User: What is the target, and where does the binder sit on it?

Advisor: It is a CooT family nickel-binding protein, or possibly one domain of it, from a Candidatus Lokiarchaeota archaeon. The binder, a nanobody, covers a site made of loops, neighbouring strands and a helix near the C-terminus. All structures and binding effects discussed here are inferred by computation, not observed.

User: Here are the sequences, each numbered sequentially without an antibody numbering scheme.

Target: MCEFTVKDLSDGSQLGEEIVVMSYTDEKSLLLKDILGVAQKMDSALIYDVDTLDQTCKLIQHPLINPFLTLVEKLSKNEVKTSDIEIVQEKLEEIKKSLE

Starting nanobody: QVQLVETGGGLVQAGGSLRLSCAASGSTSSIERVGWFRQAPGKEREFVATIFWSNGRAYYADSVKGRFTISRDNGKNMVYLQMHSLKPEDTAIYYCAAVVRDNILTYGRFAYWGQGTQVTVSS

The predicted pose of the binder on its target:
Amino acid sequence: MCEFTVKDLSDGSQLGEEIVVMSYTDEKSLLLKDILGVAQKMDSALIYDVDTLDQTCKLIQHPLINPFLTLVEKLSKNEVKTSDIEIVQEKLEEIKKSLE
Amino acid sequence: QVQLVETGGGLVQAGGSLRLSCAASGSTSSIERVGWFRQAPGKEREFVATIFWSNGRAYYADSVKGRFTISRDNGKNMVYLQMHSLKPEDTAIYYCAAVVRDNILTYGRFAYWGQGTQVTVSS
């Protein structure tokens, strides 16, 4: 009853089942743990939607998510360094070049 | 760049079985997962099954659970969809697709697709 089916937002594909714990690690991987305690990690994944009526959770993945979450967390704690900003800038520049 | 080619489609009677194959070639070392999708005439493409490359975990749409099995050949870049207890509602073009960690614009998405193979289930 309290477990979720985890799906990709863009295509509806299933990424996990019977998930009871969803939390970010210190490295900003998304930890999914099922009712048997079996864990899996999703890198650069953002929890987009949680629907308790349908018992579904939807994720987005993108390499920008981990460094962005790290940057935002450090900003909120006044612990940011220039290197944290530079990592995000590198990802943004990579995206920009891919569009050219 | 990853190329995918499906084989094994055909005509089968309801209750029958069929095995689809997907051959992956090219830069396959960065595959995160492979999936099967299907599209029936007049309907949107829908998820069928996926298998993760690193740990072999498989997930299924509710409509096929217990009837379909996705698997991977560890020594080859082959993915299979074993279909049992087929129903007329399973009639569709079946596509193999891959999520590959090679392009920042398509990261996490099924960006590589085969041309599809027809499965027709007669009543």

What happens with the binder substitutions Glu32Tyr in CDR1 and Tyr59Phe in CDR2?

Advisor: The modelled interface improves, and this design becomes the baseline. Glu32 only grazes the target, whereas Tyr32 packs against and hydrogen-bonds to target Gln61. Phe59 still covers target Gln14 through Glu17 but lacks the hydroxyl that bonded to Gln40. Binder Arg33 switches its hydrogen bond from target Gln61 to Ser13, and binder Arg101 gains a salt bridge to Asp43. This design alone cannot apportion the credit.

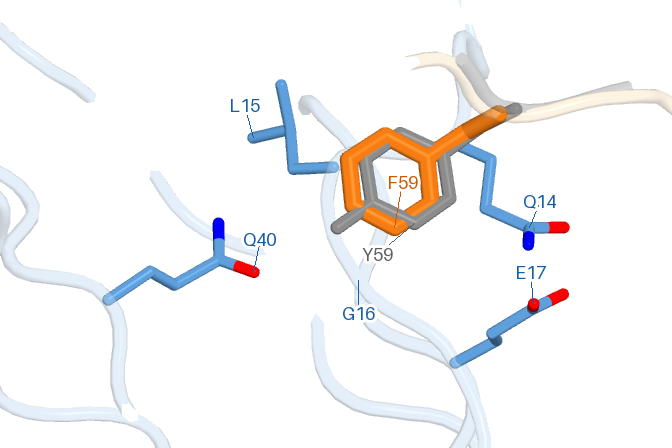
Tyr59Phe beside target Gln14 through Glu17 and Gln40, with the old side chain gray, the new one orange and target residues blue. Each close-up shows one of several predicted models, with close polar atoms joined by dashes; the text goes by what most predictions agree on, which may be fewer bonds.

User: What about Thr50Glu in CDR2 with Phe110Tyr in CDR3?

Advisor: The pair is expected to hurt badly. Glu50, like threonine, hardly reaches the target, and Tyr110 keeps the packing on target Asp11. However, binder Tyr32 loses Gln61, and binder Arg33 loses a salt bridge to Asp8. Extra negative charge may be unwelcome near this acidic stretch, though either substitution could be responsible.

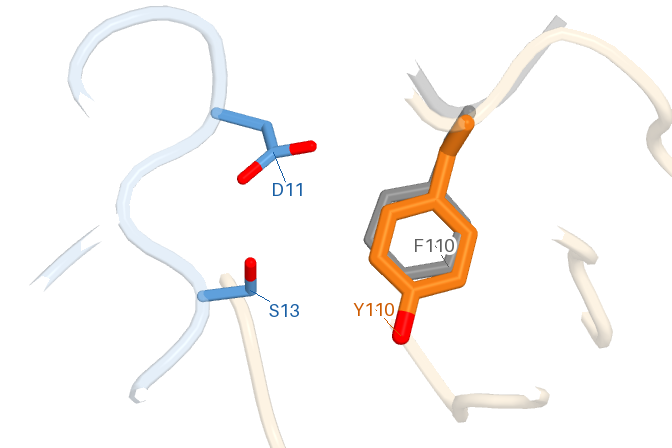
Phe110Tyr with target Asp11 and Ser13.

User: And Arg109Gly in CDR3?

Advisor: The modelled interface deteriorates. Both residues merely brush target Ser10, so direct contacts do not explain it. Elsewhere, binder Tyr32 and Arg101 lose their target partners, perhaps because glycine loosens the loop.

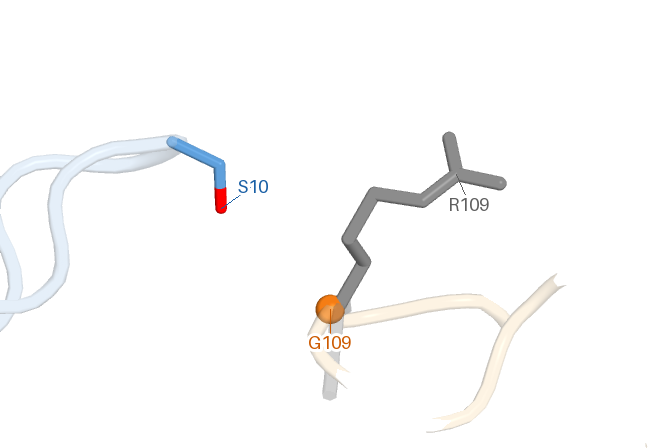
Arg109Gly near target Ser10.

User: How does Tyr32Asn fare with Leu105Tyr in CDR3?

Advisor: This design is expected to hurt binding. Asn32 makes no lasting contact, giving up target Gln61. Leu105 rests on Ser98 and Leu99 of the target helix, while the bulkier tyrosine keeps only Ser98. Either loss could matter.

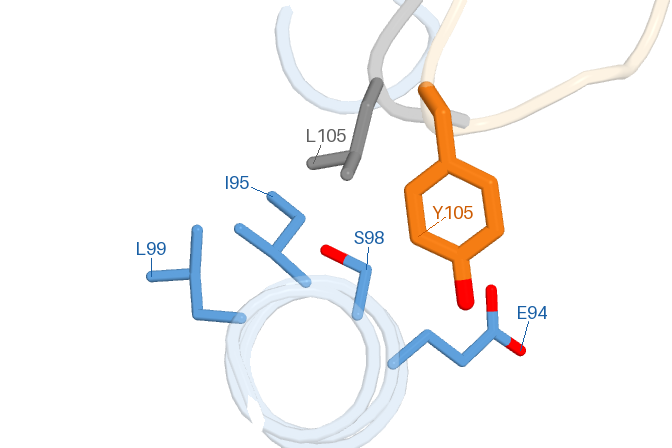
Leu105Tyr with target Glu94, Ile95, Ser98 and Leu99.

User: What does Thr50Asn do?

Advisor: It is expected to help, and it joins Tyr32 and Phe59 in the baseline. Threonine scarcely touches target Gln14, but asparagine hydrogen-bonds to that residue's backbone, and binder Phe110 adds packing on target Ser13. A neutral amide with a little more reach seems to suit this exposed backbone.

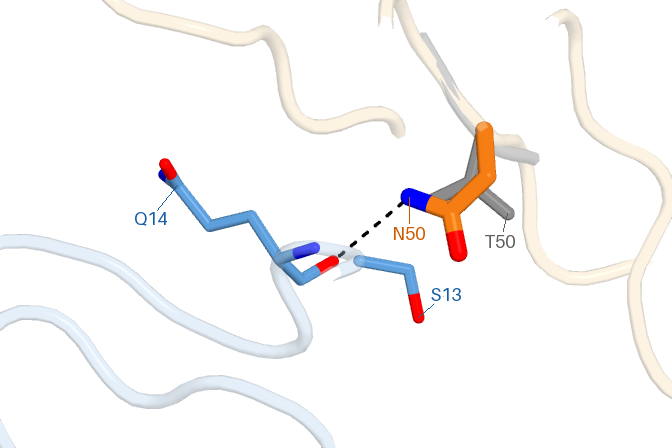
Thr50Asn with target Ser13 and Gln14.

User: What if Tyr32Asn and Leu105Tyr go onto this baseline?

Advisor: Again the modelled interface deteriorates. Neither new residue holds a steady contact, so target Gln61, Ser98 and Leu99 lose these partners. The salt bridges from binder Arg33 and Arg101 also disappear. Asn50 apparently cannot compensate.

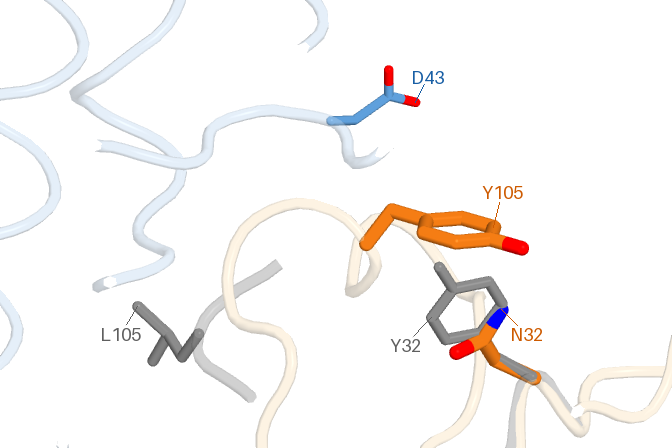
Leu105Tyr and Tyr32Asn with target Asp43, the old binder laid onto the new pose.

User: What about Arg101Lys and Tyr107Leu, both in CDR3?

Advisor: Together they are expected to hurt. Lysine keeps the positive charge but not the salt bridge to target Asp43, possibly lacking arginine's reach and broad bonding group. Leu107 retains target Pro63 but loses His62, which the tyrosine ring also covers. Their effects cannot be separated.

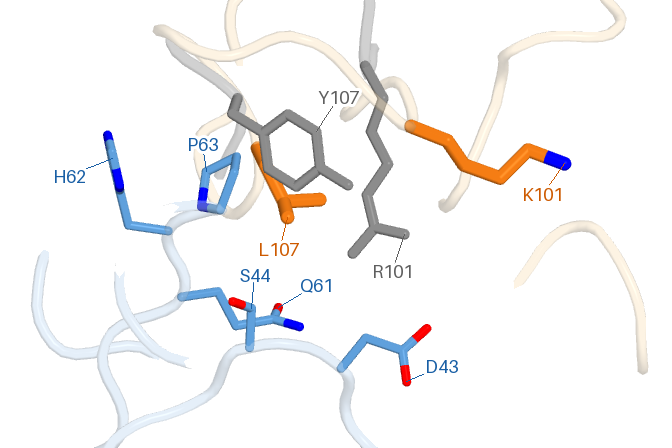
Tyr107Leu and Arg101Lys with target Asp43, Gln61, His62 and Pro63.

User: And Ile104Asn in CDR3?

Advisor: The modelled interface deteriorates. The backbone hydrogen bond to target His62 survives, but packing shrinks from His62, Pro63, Glu94 and Ile95 to Ile95 alone. A polar amide probably fits poorly in this partly hydrophobic niche between loop and helix.

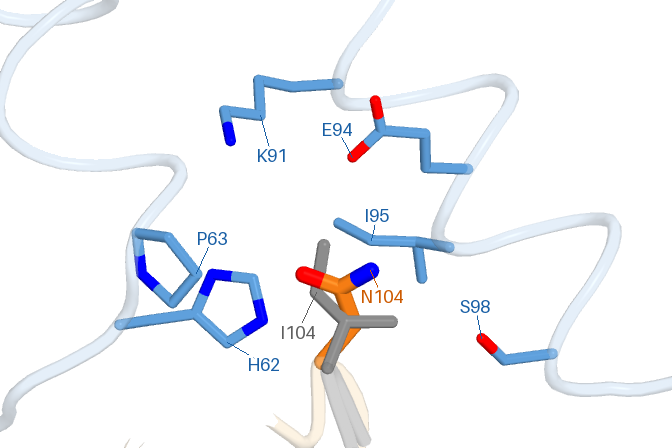
Ile104Asn with target His62, Pro63, Glu94 and Ile95.

User: What does Tyr32Leu do alone?

Advisor: It is expected to hurt. Leucine replaces neither the hydrogen bond nor the packing on target Gln61, and binder Arg33 and Arg101 lose their salt bridges. This suggests that hydrophobicity is not enough here, and that tyrosine's long, hydroxyl-tipped ring helps seat its neighbours.

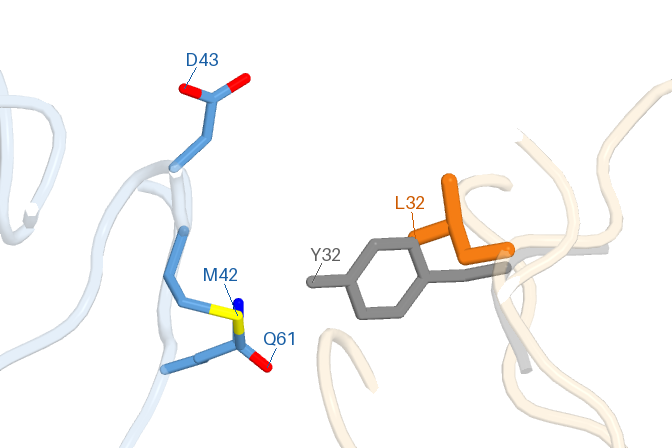
Tyr32Leu with target Met42, Asp43 and Gln61.

User: How about Arg33Leu in CDR1 with Ile104Arg?

Advisor: The modelled interface deteriorates sharply, with no reliable binding pose emerging. In the baseline, binder Arg33 pairs with target Asp8, hydrogen-bonds to Ser13 and packs on Leu15. Leucine cannot supply those polar bonds, while Arg104 would bring a long, charged chain into isoleucine's niche. Both are plausible causes, but the new contacts are unknown.

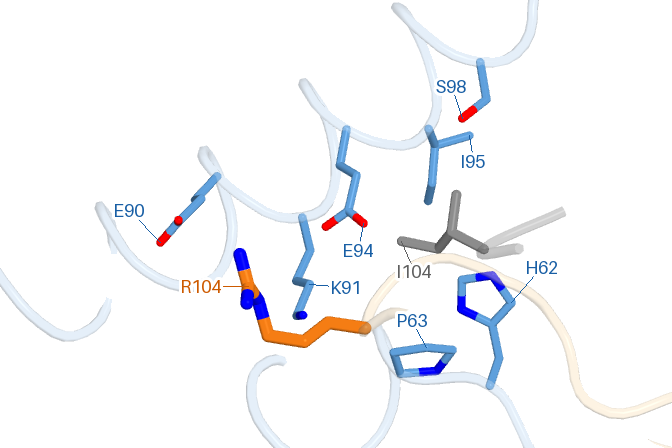
Ile104Arg laid onto the earlier design's pose, with target His62, Pro63, Glu94 and Ile95.

User: What comes of Arg57Tyr and Phe59Asn in CDR2?

Advisor: They are expected to hurt. Tyr57 packs on target Gln40 instead of hydrogen-bonding to it. Asn59 gains hydrogen bonds to target Gln14 and the Leu15 backbone but no longer covers Glu17, and framework Phe47 of the binder loses target Gly12. The new bonds may not repay the loss of a broad ring.

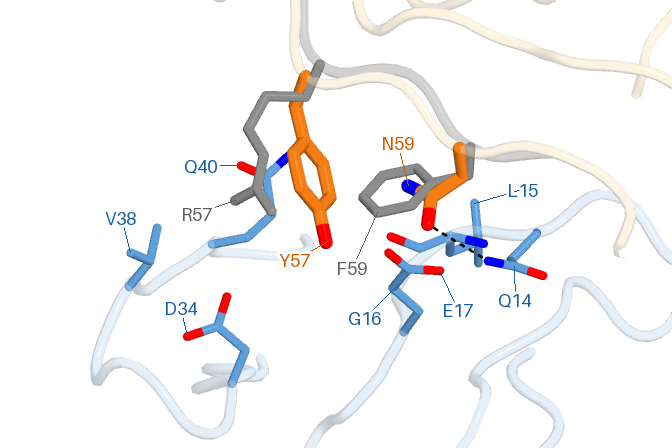
Phe59Asn and Arg57Tyr with target Gln14 through Glu17 and Gln40.

User: And reverting with Phe59Tyr?

Advisor: The modelled interface is essentially unchanged, so Phe59 stays. Tyrosine covers the same target stretch, Gln14 through Glu17, and restores the hydrogen bond to Gln40 without evident benefit. That points to Glu32Tyr as the likelier source of the first design's gain.

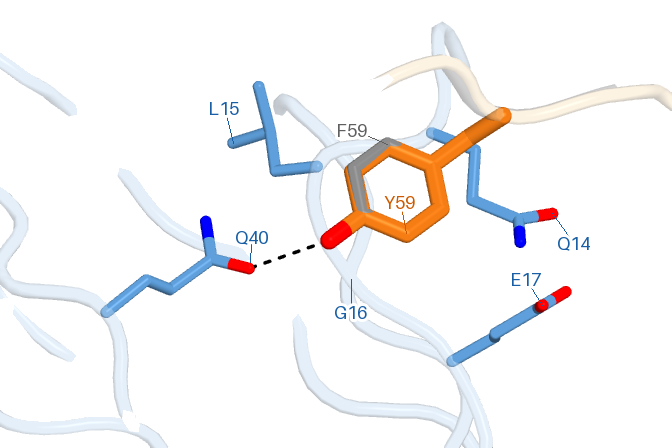
Phe59Tyr with target Gln14 through Glu17 and Gln40.

User: What about Arg57Gln?

Advisor: Little difference is expected, and the baseline keeps arginine. Glutamine only skims target Gln40, so the hydrogen bond there seems dispensable, perhaps because water can replace it.

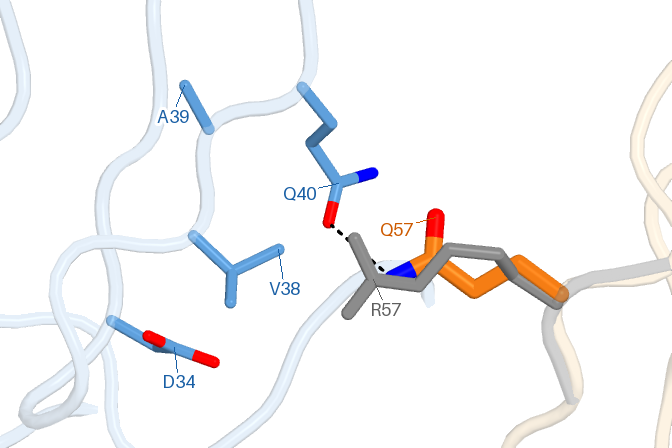
Arg57Gln with target Asp34, Val38, Ala39 and Gln40.

User: How do Tyr107Val and Gly108Thr in CDR3 fare?

Advisor: Here the modelled interface deteriorates greatly. Val107 keeps target Pro63 but loses His62. Thr108 packs on target Gln61, which glycine hardly touches, while binder Tyr32 loses its own packing there. The added side chain may crowd Tyr32, though the missing ring at 107 could matter as much.

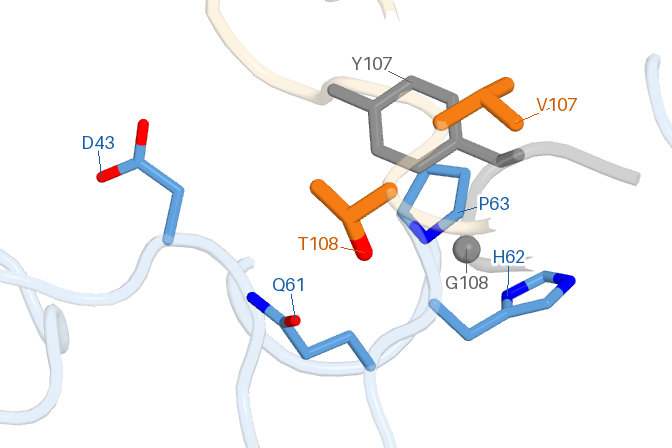
Gly108Thr and Tyr107Val with target Asp43, Gln61, His62 and Pro63.

User: And Phe52Trp in CDR2 with Arg109Gln?

Advisor: That combination is expected to hurt. Tryptophan keeps the packing on target Leu15 and Met42 and adds Gln40, while Gln109 stays marginal at Ser10. Binder Arg101 loses target Asp43, as it does with Arg109Gly. Arg109 may therefore play an indirect role, but the larger ring cannot be cleared of blame.

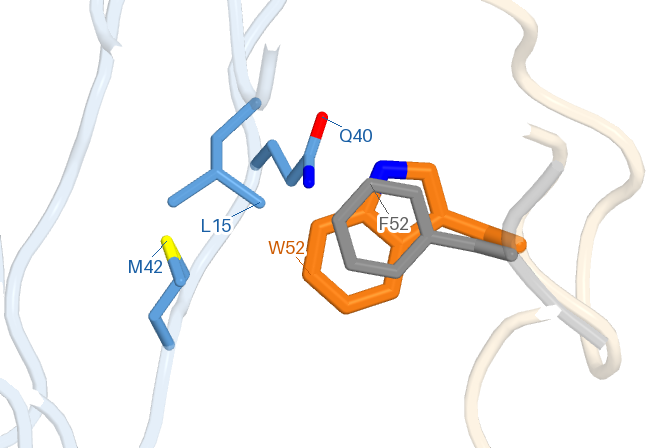
Phe52Trp with target Leu15, Gln40 and Met42.

User: What does Ile104Val do?

Advisor: It leaves the modelled interface about as good, and Ile104 stays. Valine keeps the backbone bond to target His62 and packs on Glu94 and Ile95, though no longer on His62 or Pro63. Compared with asparagine, it suggests that a branched nonpolar group against the helix matters more than filling the whole niche.

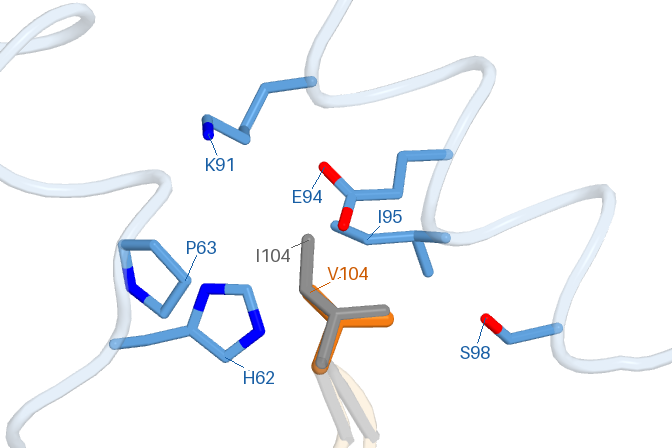
Ile104Val with target His62, Pro63, Glu94 and Ile95.

User: What about Arg57Tyr by itself?

Advisor: No real change is expected, so the baseline stands. The ring trades the hydrogen bond to target Gln40 for packing on Val38 and Gln40. This tolerance makes Phe59Asn the likelier problem in the design that combines them.

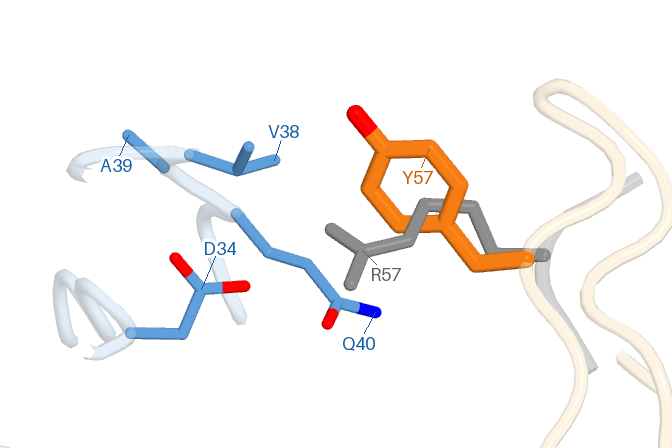
Arg57Tyr with target Asp34, Val38, Ala39 and Gln40.

User: And Arg101Asn with Gly108Leu?

Advisor: The modelled interface deteriorates. Short, neutral Asn101 gives up the salt bridge to target Asp43. Leu108 packs on target Gln61 while binder Tyr32 loses it entirely, echoing the possible crowding by Thr108. Binder Arg57 gains a salt bridge to target Asp34, apparently too little to offset the losses.

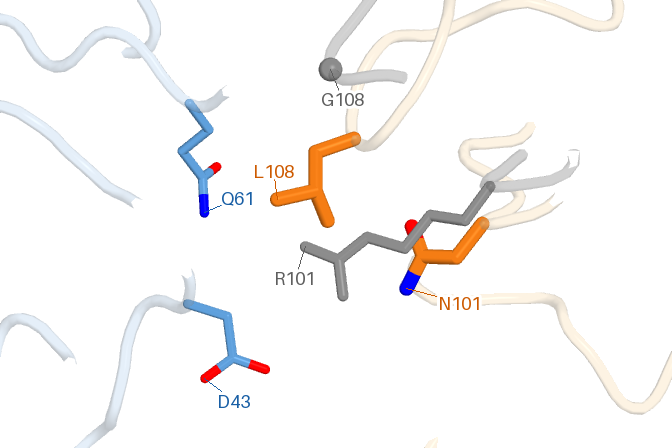
Gly108Leu and Arg101Asn with target Asp43 and Gln61.

User: What happens with Phe52Val and Leu105Arg?

Advisor: They are expected to hurt severely. Val52 appears too small to reach target Leu15 and Met42. Arg105 hydrogen-bonds to the backbone of target Ser98 but leaves Leu99. Binder Tyr107 picks up new contacts while Tyr32 loses target Gln61, hinting at a shifted pose. Both substitutions remove hydrophobic packing, and neither is isolated.

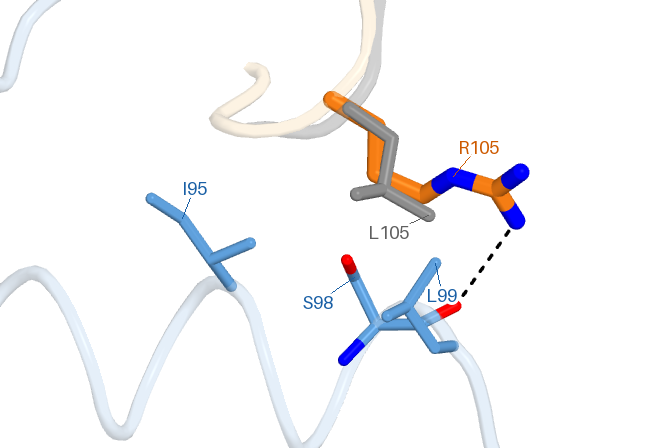
Leu105Arg with target Ile95, Ser98 and Leu99.

User: Which design is best overall?

Advisor: The one carrying Glu32Tyr, Tyr59Phe and Thr50Asn. Its modelled interface is confidently placed and greatly improved over the start.

Final nanobody: QVQLVETGGGLVQAGGSLRLSCAASGSTSSIYRVGWFRQAPGKEREFVANIFWSNGRAFYADSVKGRFTISRDNGKNMVYLQMHSLKPEDTAIYYCAAVVRDNILTYGRFAYWGQGTQVTVSS

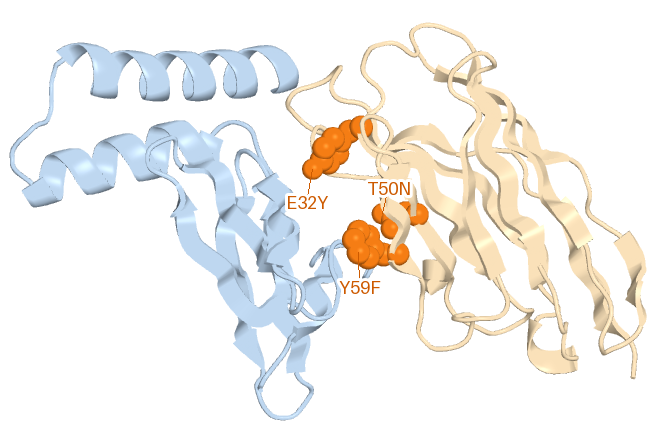
The final complex, with the target pale blue, the binder pale orange and side chains that differ from the start as orange spheres.

User: So what does this target want from a binder?

Advisor: The predictions favor binder Tyr32 against target Gln61, a neutral amide at 50 for the Gln14 backbone, an aromatic ring at 59 over Gln14 through Glu17, and a branched nonpolar residue at 104 against the helix. Position 57 tolerates varied chemistry.

With less certainty, because they change only in pairs, the predictions favor binder arginines at 33 and 101 for target Asp8 and Asp43, Phe52 on Leu15 and Met42, Leu105 on Ser98 and Leu99, Tyr107 on His62 and Pro63, and glycine at 108.

They argue against shortening binder residue 32, making 104 polar or replacing Arg109 despite its slight contact, and more tentatively against negative charge at 50 or bulk at 108. An extra hydrogen bond appears worthwhile only when the surrounding packing survives.